Scientist: A lysine with acidic neighbours stands out on a helix of our target, A-type ATP synthase subunit F. An antibody Fv is modelled against that patch.

The target sequence: MRIGVVGDPDVVAGFRLAGLTDVYEVNSPEQAAKAIEELNSNSEIGLIITTERIGEKIRDAISSIKKVVVEVPDKNGPIVRENDPVKVLVRNAVGVDIK

The starting Fv: VH: EVQLVESGGGLVQPGGSLRLSCAASGFTFSDHKMNWVRQAPGKGLEWVGEIRSKRYGYTTHYAESVKGRFTISRDDSKNSLYLQMNSLKTEDTAVYYCARLYYYDPSSSSGGTKYKPWGQGTTVTVSS VL: DIVMTQTPLSLSVTPGQPASISCKSSQSFDENDPFYGVNWVLQKPGQSPQRLIYENSYRASGVPDRFSGSGSGTDFTLKISRVEAEDVGVYYCMQTLQGVTFGQGTKLEIK

This is the structural model for those sequences.
Amino acid sequence: MRIGVVGDPDVVAGFRLAGLTDVYEVNSPEQAAKAIEELNSNSEIGLIITTERIGEKIRDAISSIKKVVVEVPDKNGPIVRENDPVKVLVRNAVGVDIK
Amino acid sequence: EVQLVESGGGLVQPGGSLRLSCAASGFTFSDHKMNWVRQAPGKGLEWVGEIRSKRYGYTTHYAESVKGRFTISRDDSKNSLYLQMNSLKTEDTAVYYCARLYYYDPSSSSGGTKYKPWGQGTTVTVSS
Amino acid sequence: DIVMTQTPLSLSVTPGQPASISCKSSQSFDENDPFYGVNWVLQKPGQSPQRLIYENSYRASGVPDRFSGSGSGTDFTLKISRVEAEDVGVYYCMQTLQGVTFGQGTKLEIK
Repeated sequence: MRIGVVGDPDVVAGFRLAGLTDVYEVNSPEQAAKAIEELNSNSEIGLIITTERIGEKIRDAISSIKKVVVEVPDKNGPIVRENDPVKVLVRNAVGVDIK
Repeated sequence: EVQLVESGGGLVQPGGSLRLSCAASGFTFSDHKMNWVRQAPGKGLEWVGEIRSKRYGYTTHYAESVKGRFTISRDDSKNSLYLQMNSLKTEDTAVYYCARLYYYDPSSSSGGTKYKPWGQGTTVTVSS
Repeated sequence: DIVMTQTPLSLSVTPGQPASISCKSSQSFDENDPFYGVNWVLQKPGQSPQRLIYENSYRASGVPDRFSGSGSGTDFTLKISRVEAEDVGVYYCMQTLQGVTFGQGTKLEIK
């Protein structure tokens, strides 16, 4: 079972460094919804990671699929140095410690 | 079919209070950010504020013109959105719309939902 | 707040002719959040507003293909390739980057 990622360039770069290969860099809600749809139809993908900002924008697309979608904060939320939820969530999702 | 129905409008004196309601159906209300938008007579559209879904902590944001006077709330068990208006002013006179402004609808032919992006509105008149 | 400025504020068009409406934002969409675009809303006479275009260029369900949107950064345009009588009304651009702000509206009339 593999993990798919849909995110803006900064988020995607972090997951690529963690070794994830099913990573979609998206620049619009249309691209994000298509990426979610592709990951949902891929039988090897068991978990999809995206951001809260993207998820709120494409809520109908996410609500229409059955796979688990995890939404992490992205760059418009301030980075909390002691409790960085992006780093914690990525660590839990991929089983490795990143930056 | 998506429907948004506003109610609770009426005539009120300056300084008074009024509570508007919006009944939602045809979509998973609890998943979506909801908005109030108003239109003064003969004027353009003005955003009033928003309330995010439970996933995002029910966080609210308001236009500067209404901050401190208006409160947006929701009851997901009743598929209902509310606007509590206090300390009303004559410039608050408007038609108030309930709206889902962040709806993404690719041009796919799912065929199930007729989009009615805004309600019919409810009229608030603030006059001495 | 992000200010959305529409031009023209009023437009009178002969049926069958094209129409174009400009919307400028006080802040760049690309510099704030490239995932957000301008939306266009139409309010026909005596009706509630309805979404026409979202995310700069995507037509809402049921909108005829004679409507098109374009733009990026601070400059956005709505075009109607051939205006019809049913297109009369007031057109608003709308930003959703920081809260929500509407343009002043452009009233489209038929000559």

Colleague: That lysine is K57. Every structure and outcome here is computed, with nothing measured in a lab. Binder residues carry VH or VL, and the rest are the target's. Numbering runs sequentially along each chain, without an antibody scheme.

Scientist: VH Y103, in CDR-H3, only grazes D60. What's the binding verdict on VH Y103T?

Colleague: Favorable: stronger predicted binding, so it carries forward. The threonine lies lightly against E56, K57 and D60. The pose shifts, and VH D31 and VH Y104 gain backbone hydrogen bonds to R59 and K57 respectively, while VH Y56 lets go of E56 and R59. A smaller side chain probably lets the loop settle against the helix.

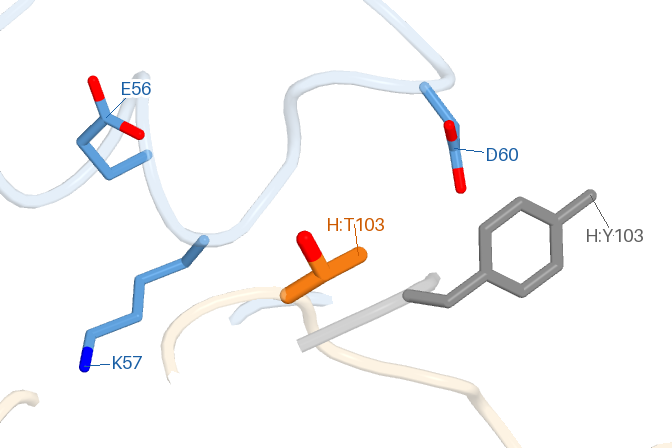
VH Y103T beside E56, K57 and D60, with the old side chain gray, the new one orange and target residues blue. In every panel, a dashed line is a polar contact in that particular model; some don't hold up in repeat predictions, and the text doesn't count them.

Scientist: VL D33, in CDR-L1, forms a salt bridge with R53, touches P78 and sits near the like-charged D8. If we make VL D33E, do we lose affinity?

Colleague: Yes, predicted affinity falls, so the aspartate stays. The glutamate finds no lasting partner, and VL D30 and VL L97 also lose P78. The charge is unchanged, so the extra length seems to be the problem.

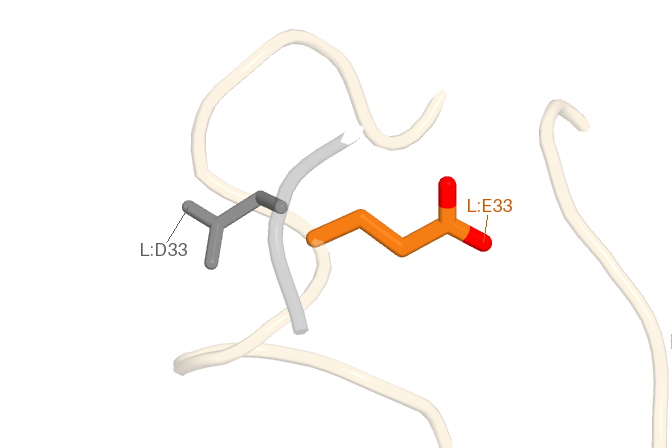
VL D33E, with the old binder laid onto the new pose and no target residue near enough to draw.

Scientist: VH Y102, in CDR-H3, rests on E56. Does the VH Y102D variant bind less well than the best design so far?

Colleague: No, about as well in the prediction, and it isn't adopted. The aspartate puts a negative charge near E56, but the pose shifts and VH R52 reaches I79. That rearrangement may offset the repulsion.

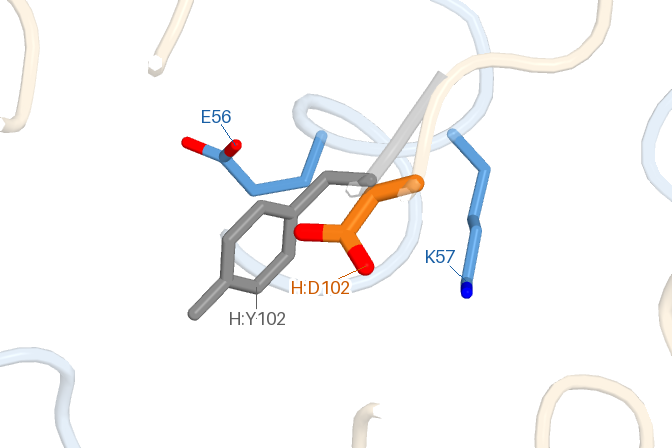
VH Y102D with target residues E56 and K57.

Scientist: VL P34, in CDR-L1, lies against D8, P9 and N27. For binding, is VL P34A an upgrade or a downgrade?

Colleague: A predicted downgrade, so the proline remains. Alanine only brushes D8 and N27 and misses P9. The ring probably supplies both contact surface and a restraint on the loop's shape.

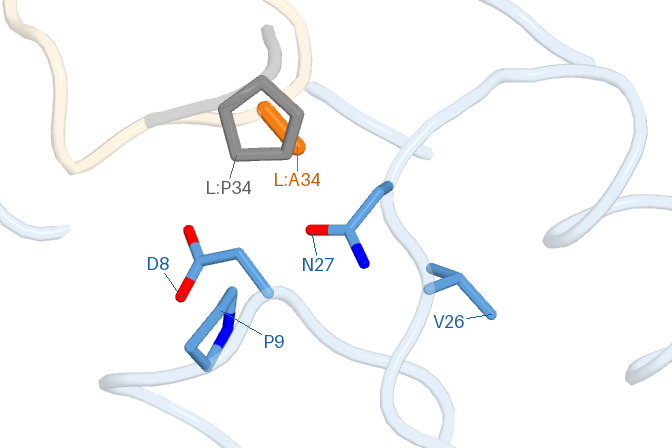
VL P34A with target residues D8, P9, V26 and N27.

Scientist: VH H32, in CDR-H1, leans on R59 and hydrogen-bonds to D60, while VH T103 skims E56, K57 and D60. What's the verdict on VH H32Y + VH T103Y?

Colleague: Unfavorable: weaker modelled binding, and neither is kept. VH Y32 retains both of the histidine's partners, and VH Y103 presses on E56 and R59. Undoing the earlier threonine gain is a plausible cause, though the pair doesn't separate the two effects.

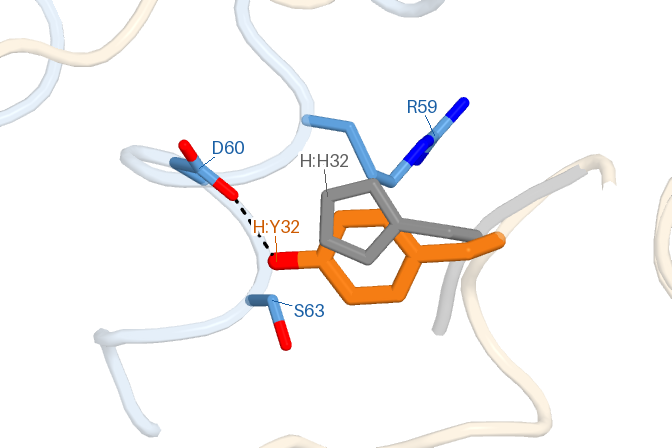
VH H32Y with target residues R59, D60 and S63.

Scientist: VH R55, in CDR-H2, sits near the positive R59, but it salt-bridges E71 and hydrogen-bonds to the V69 backbone. VH H32 still holds R59 and D60. Do we lose affinity with VH H32L + VH R55L?

Colleague: Yes, predicted affinity falls sharply, and the pair is dropped. VH L32 touches R59 but cannot hydrogen-bond to D60. VH L55 loses E71 and V69, making only a backbone hydrogen bond to R81. Stripping polar partners from two acidic residues is probably costly, though I can't apportion the loss.

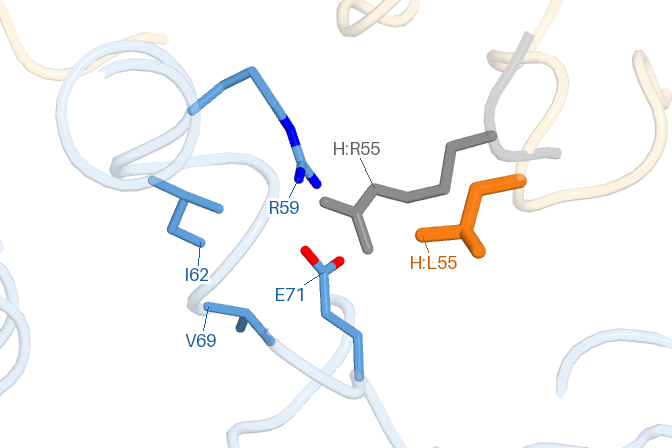
VH R55L with target residues R59, I62, V69 and E71.

Scientist: VH Y56, also in CDR-H2, contacts E52 and hydrogen-bonds to E71. Does the VH Y56K variant bind less well?

Colleague: No, it is expected to bind about as well, and the tyrosine stays. Lysine gives up E71 and forms a salt bridge with E52, which looks like an even trade on this acidic patch.

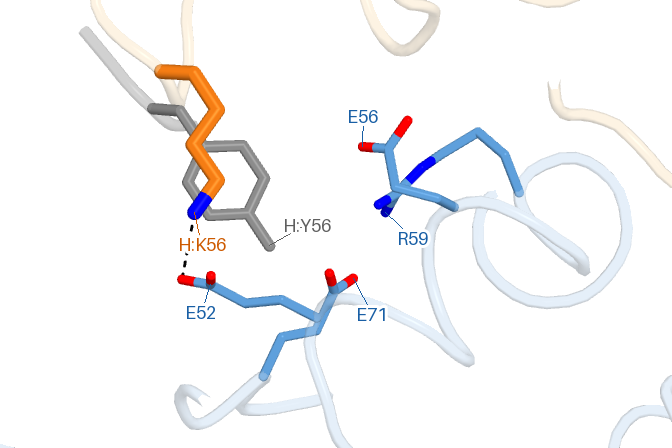
VH Y56K with target residues E52, E56, R59 and E71.

Scientist: VL D33 pairs with R53, and VL P34 covers D8, P9 and N27. Is VL D33E + VL P34L an upgrade or a downgrade?

Colleague: A downgrade in computed binding, so both are set aside. The glutamate again has no stable contact, and the leucine reaches only N27. Together with the single changes at these positions, this suggests that this stretch of CDR-L1 needs a precise shape.

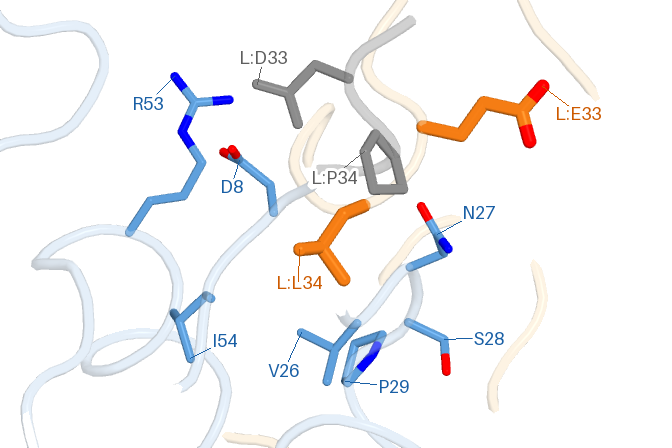
VL D33E + VL P34L with target residues including D8, N27 and R53.

Scientist: VH K33, in CDR-H1, lies against E56. What's the binding verdict on VH K33R?

Colleague: Favorable: binding is predicted to strengthen, making this the best design so far. Arginine keeps the contact and adds a salt bridge with E56, perhaps because its broad guanidinium group meets the carboxylate more easily. Some VL contacts with P78 and I79 disappear, so those seem dispensable.

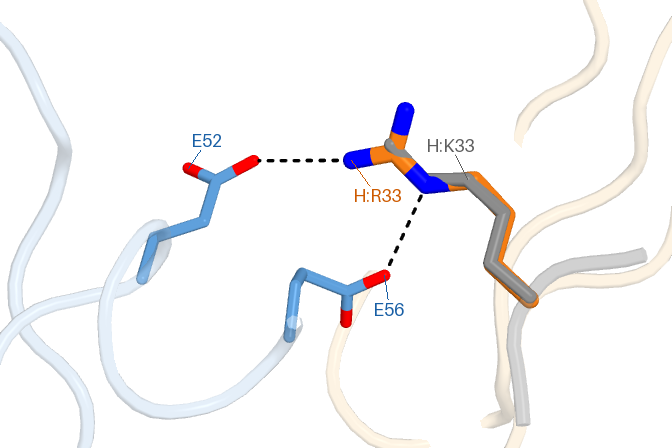
VH K33R with target residues E52 and E56.

Scientist: VL T96, in CDR-L3, has only a glancing contact with K57. If we make VL T96D, do we lose affinity?

Colleague: No, predicted affinity holds about level, and the change isn't taken up. The aspartate does form a salt bridge with K57. It may add little because VL E55 already pairs with that lysine.

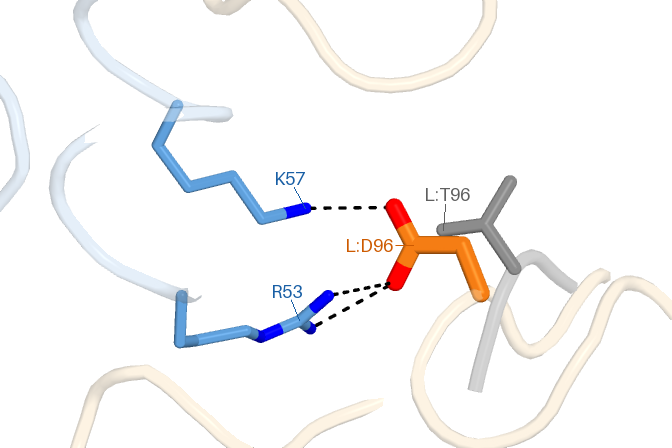
VL T96D with target residues R53 and K57.

Scientist: VH T28, in CDR-H1, just reaches S63, and VH Y102 rests on E56. Does VH T28L + VH Y102N bind less well than the best design so far?

Colleague: Yes, less well as modelled, so neither carries forward. The leucine settles against S63, while the asparagine only grazes E56 and K57. Losing the ring might matter, but aspartate is tolerated there in the earlier variant, so the contacts don't clearly explain the drop.

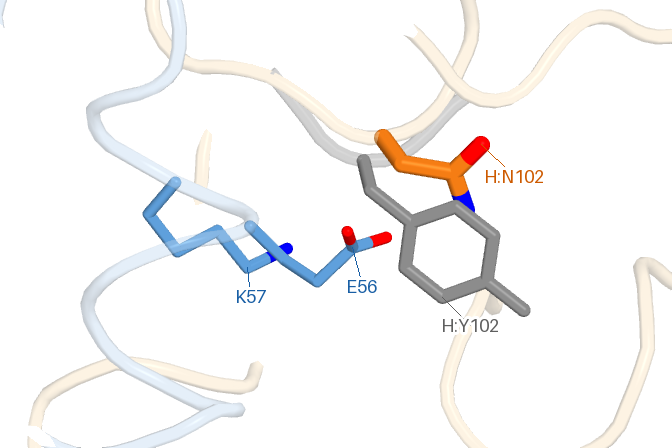
VH Y102N with target residues E56 and K57.

Scientist: VH Y104, in CDR-H3, touches P29 and I58 and hydrogen-bonds to the backbones of P29, E30 and K57. VL E55, in CDR-L2, salt-bridges K57. Is VH Y104F + VL E55W an upgrade or a downgrade?

Colleague: A predicted downgrade, and both originals stay. Phenylalanine lies on P29 and E30 and keeps the main-chain bond to K57, but without a hydroxyl it loses the other two bonds. Tryptophan touches K57 without pairing with its charge. Either polar loss could be responsible.

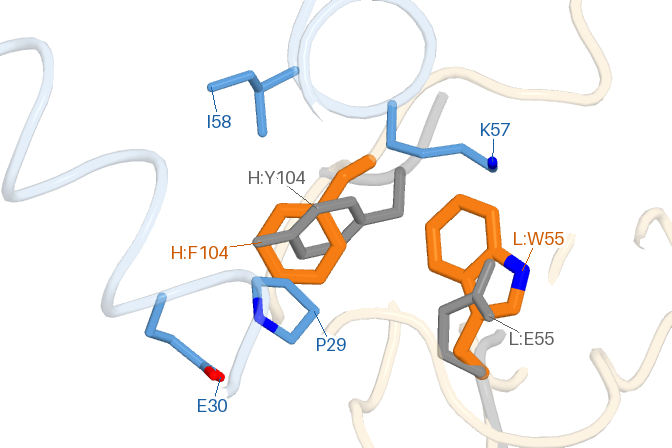
VH Y104F + VL E55W with target residues P29, E30, K57 and I58.

Scientist: VL N56, in CDR-L2, makes no consistent contact with the target. What's the verdict on VL N56T?

Colleague: Indifferent: no real change in predicted binding, so the asparagine remains. Threonine doesn't engage the target either, which probably explains it.

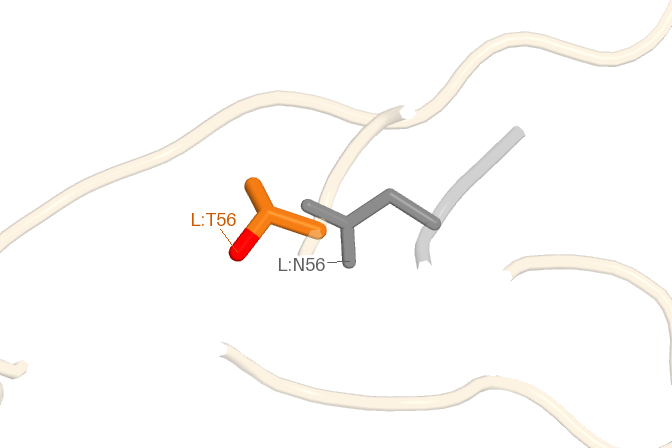
VL N56T, with no target residue near enough to draw.

Scientist: VL F35, in CDR-L1, nestles among D8, V26, S28, P29, A32 and I54. Does VL F35N cost us affinity?

Colleague: No, computed affinity is roughly kept, though the change isn't adopted. Asparagine touches only R53, which VL Y36 releases. The contacts don't explain why giving up so much packing costs so little.

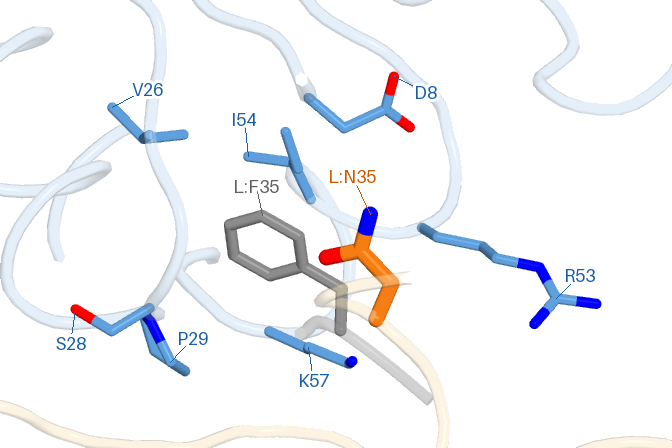
VL F35N with target residues including V26, P29, R53 and I54.

Scientist: In the best design so far, VH T103 hydrogen-bonds to the E56 backbone. Does the VH T103K variant bind less well?

Colleague: Yes, far less well by prediction, so the threonine stays. Lysine gains a salt bridge with D60 but loses that backbone bond. Like tyrosine, it may be too large for a position so close to the helix.

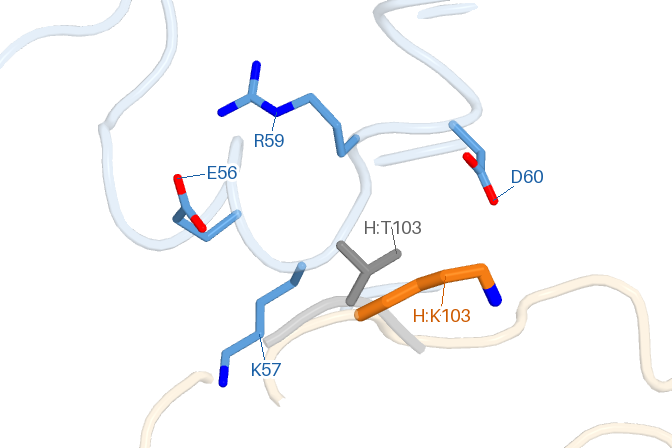
VH T103K with target residues E56, K57, R59 and D60.

Scientist: VH R52, in CDR-H2, now only brushes E52. Is VH R52N an upgrade or a downgrade?

Colleague: Neither; it is a sideways move in modelled binding and isn't kept. Asparagine skims E56 and I79, and VL Y36 picks up N76. One marginal contact seems to replace another.

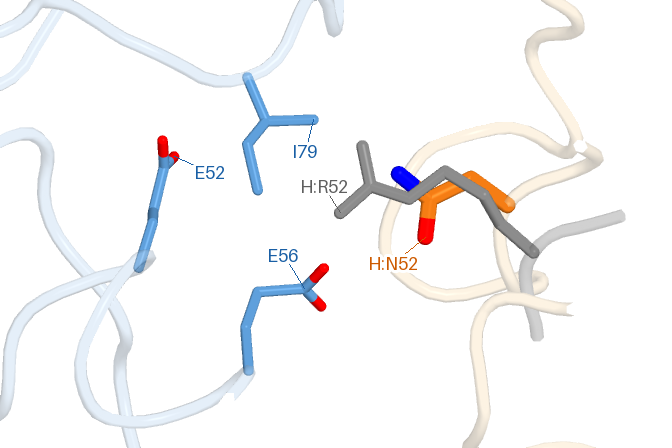
VH R52N with target residues E52, E56 and I79.

Scientist: VL F35 still covers the patch around V26, P29 and I54. What's the binding verdict on VL F35I?

Colleague: Indifferent: predicted binding hardly changes, and phenylalanine remains. The pose shifts, with isoleucine holding on to S28, P29 and I54. Since asparagine is tolerated too, the position appears to need neither an aromatic ring nor a hydrophobic side chain.

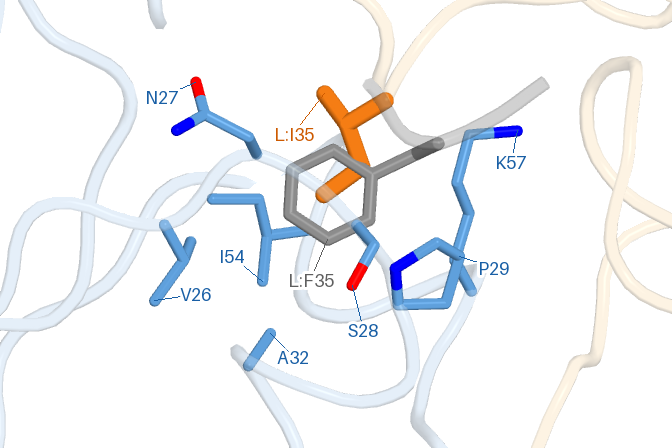
VL F35I with target residues including S28, P29 and I54.

Scientist: VH P106, in CDR-H3, has no lasting target contact, and VL Y36, in CDR-L1, leans on R53. If we make VH P106L + VL Y36E, do we lose affinity?

Colleague: No, we are predicted to gain it, and both carry forward. The leucine fits against P29, E30 and I58, and the glutamate salt-bridges R53. VH T103 adds hydrogen bonds to the K57 and R59 backbones, and the VL F35 backbone bonds to K57. New hydrophobic contact, charge pairing or a loop freed from proline could each contribute, but neither change is tested alone.

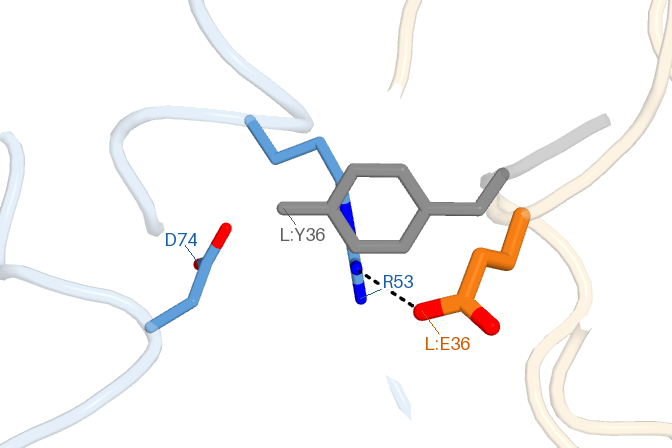
VL Y36E with target residues R53 and D74.

Scientist: Which design comes out best overall?

Colleague: The one with VH K33R + VH Y103T + VH P106L + VL Y36E. It is predicted to bind far better than the start, and its interface is modelled with confidence.

Its sequence: VH: EVQLVESGGGLVQPGGSLRLSCAASGFTFSDHRMNWVRQAPGKGLEWVGEIRSKRYGYTTHYAESVKGRFTISRDDSKNSLYLQMNSLKTEDTAVYYCARLYTYDLSSSSGGTKYKPWGQGTTVTVSS VL: DIVMTQTPLSLSVTPGQPASISCKSSQSFDENDPFEGVNWVLQKPGQSPQRLIYENSYRASGVPDRFSGSGSGTDFTLKISRVEAEDVGVYYCMQTLQGVTFGQGTKLEIK

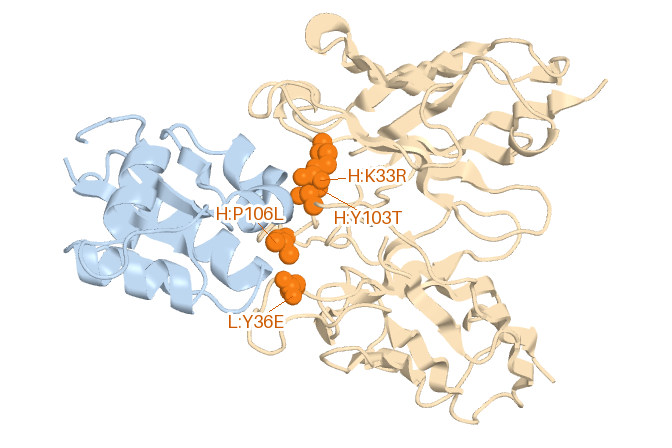
The whole final complex, with the target pale blue, the binder pale orange and side chains that differ from the start as orange spheres.

Scientist: So what does this target want from a binder?

Colleague: The predictions favor well-placed partners for its charged residues. On the acidic side, VH R33 meets E56, VH R55 meets E71, and VH H32 and VH R100 share D60. On the basic side, VL D33 and VL E36 pair with R53, and VL E55 with K57. In CDR-H3, they favor a small hydrogen-bonding threonine at VH 103, with VH Y104 and VH L106 covering the surface around P29, although those two are only varied alongside other changes. Proline is preferred at VL 34.

VH 52, VH 56, VL 35, VL 56 and VL 96 tolerate the replacements tried, and an extra salt bridge doesn't guarantee a gain. The predictions argue against long or bulky side chains at VH 103, lengthening VL D33, replacing VL P34, and swapping the polar partners of D60, E71 and K57 for hydrophobic ones, at least in the combinations tried.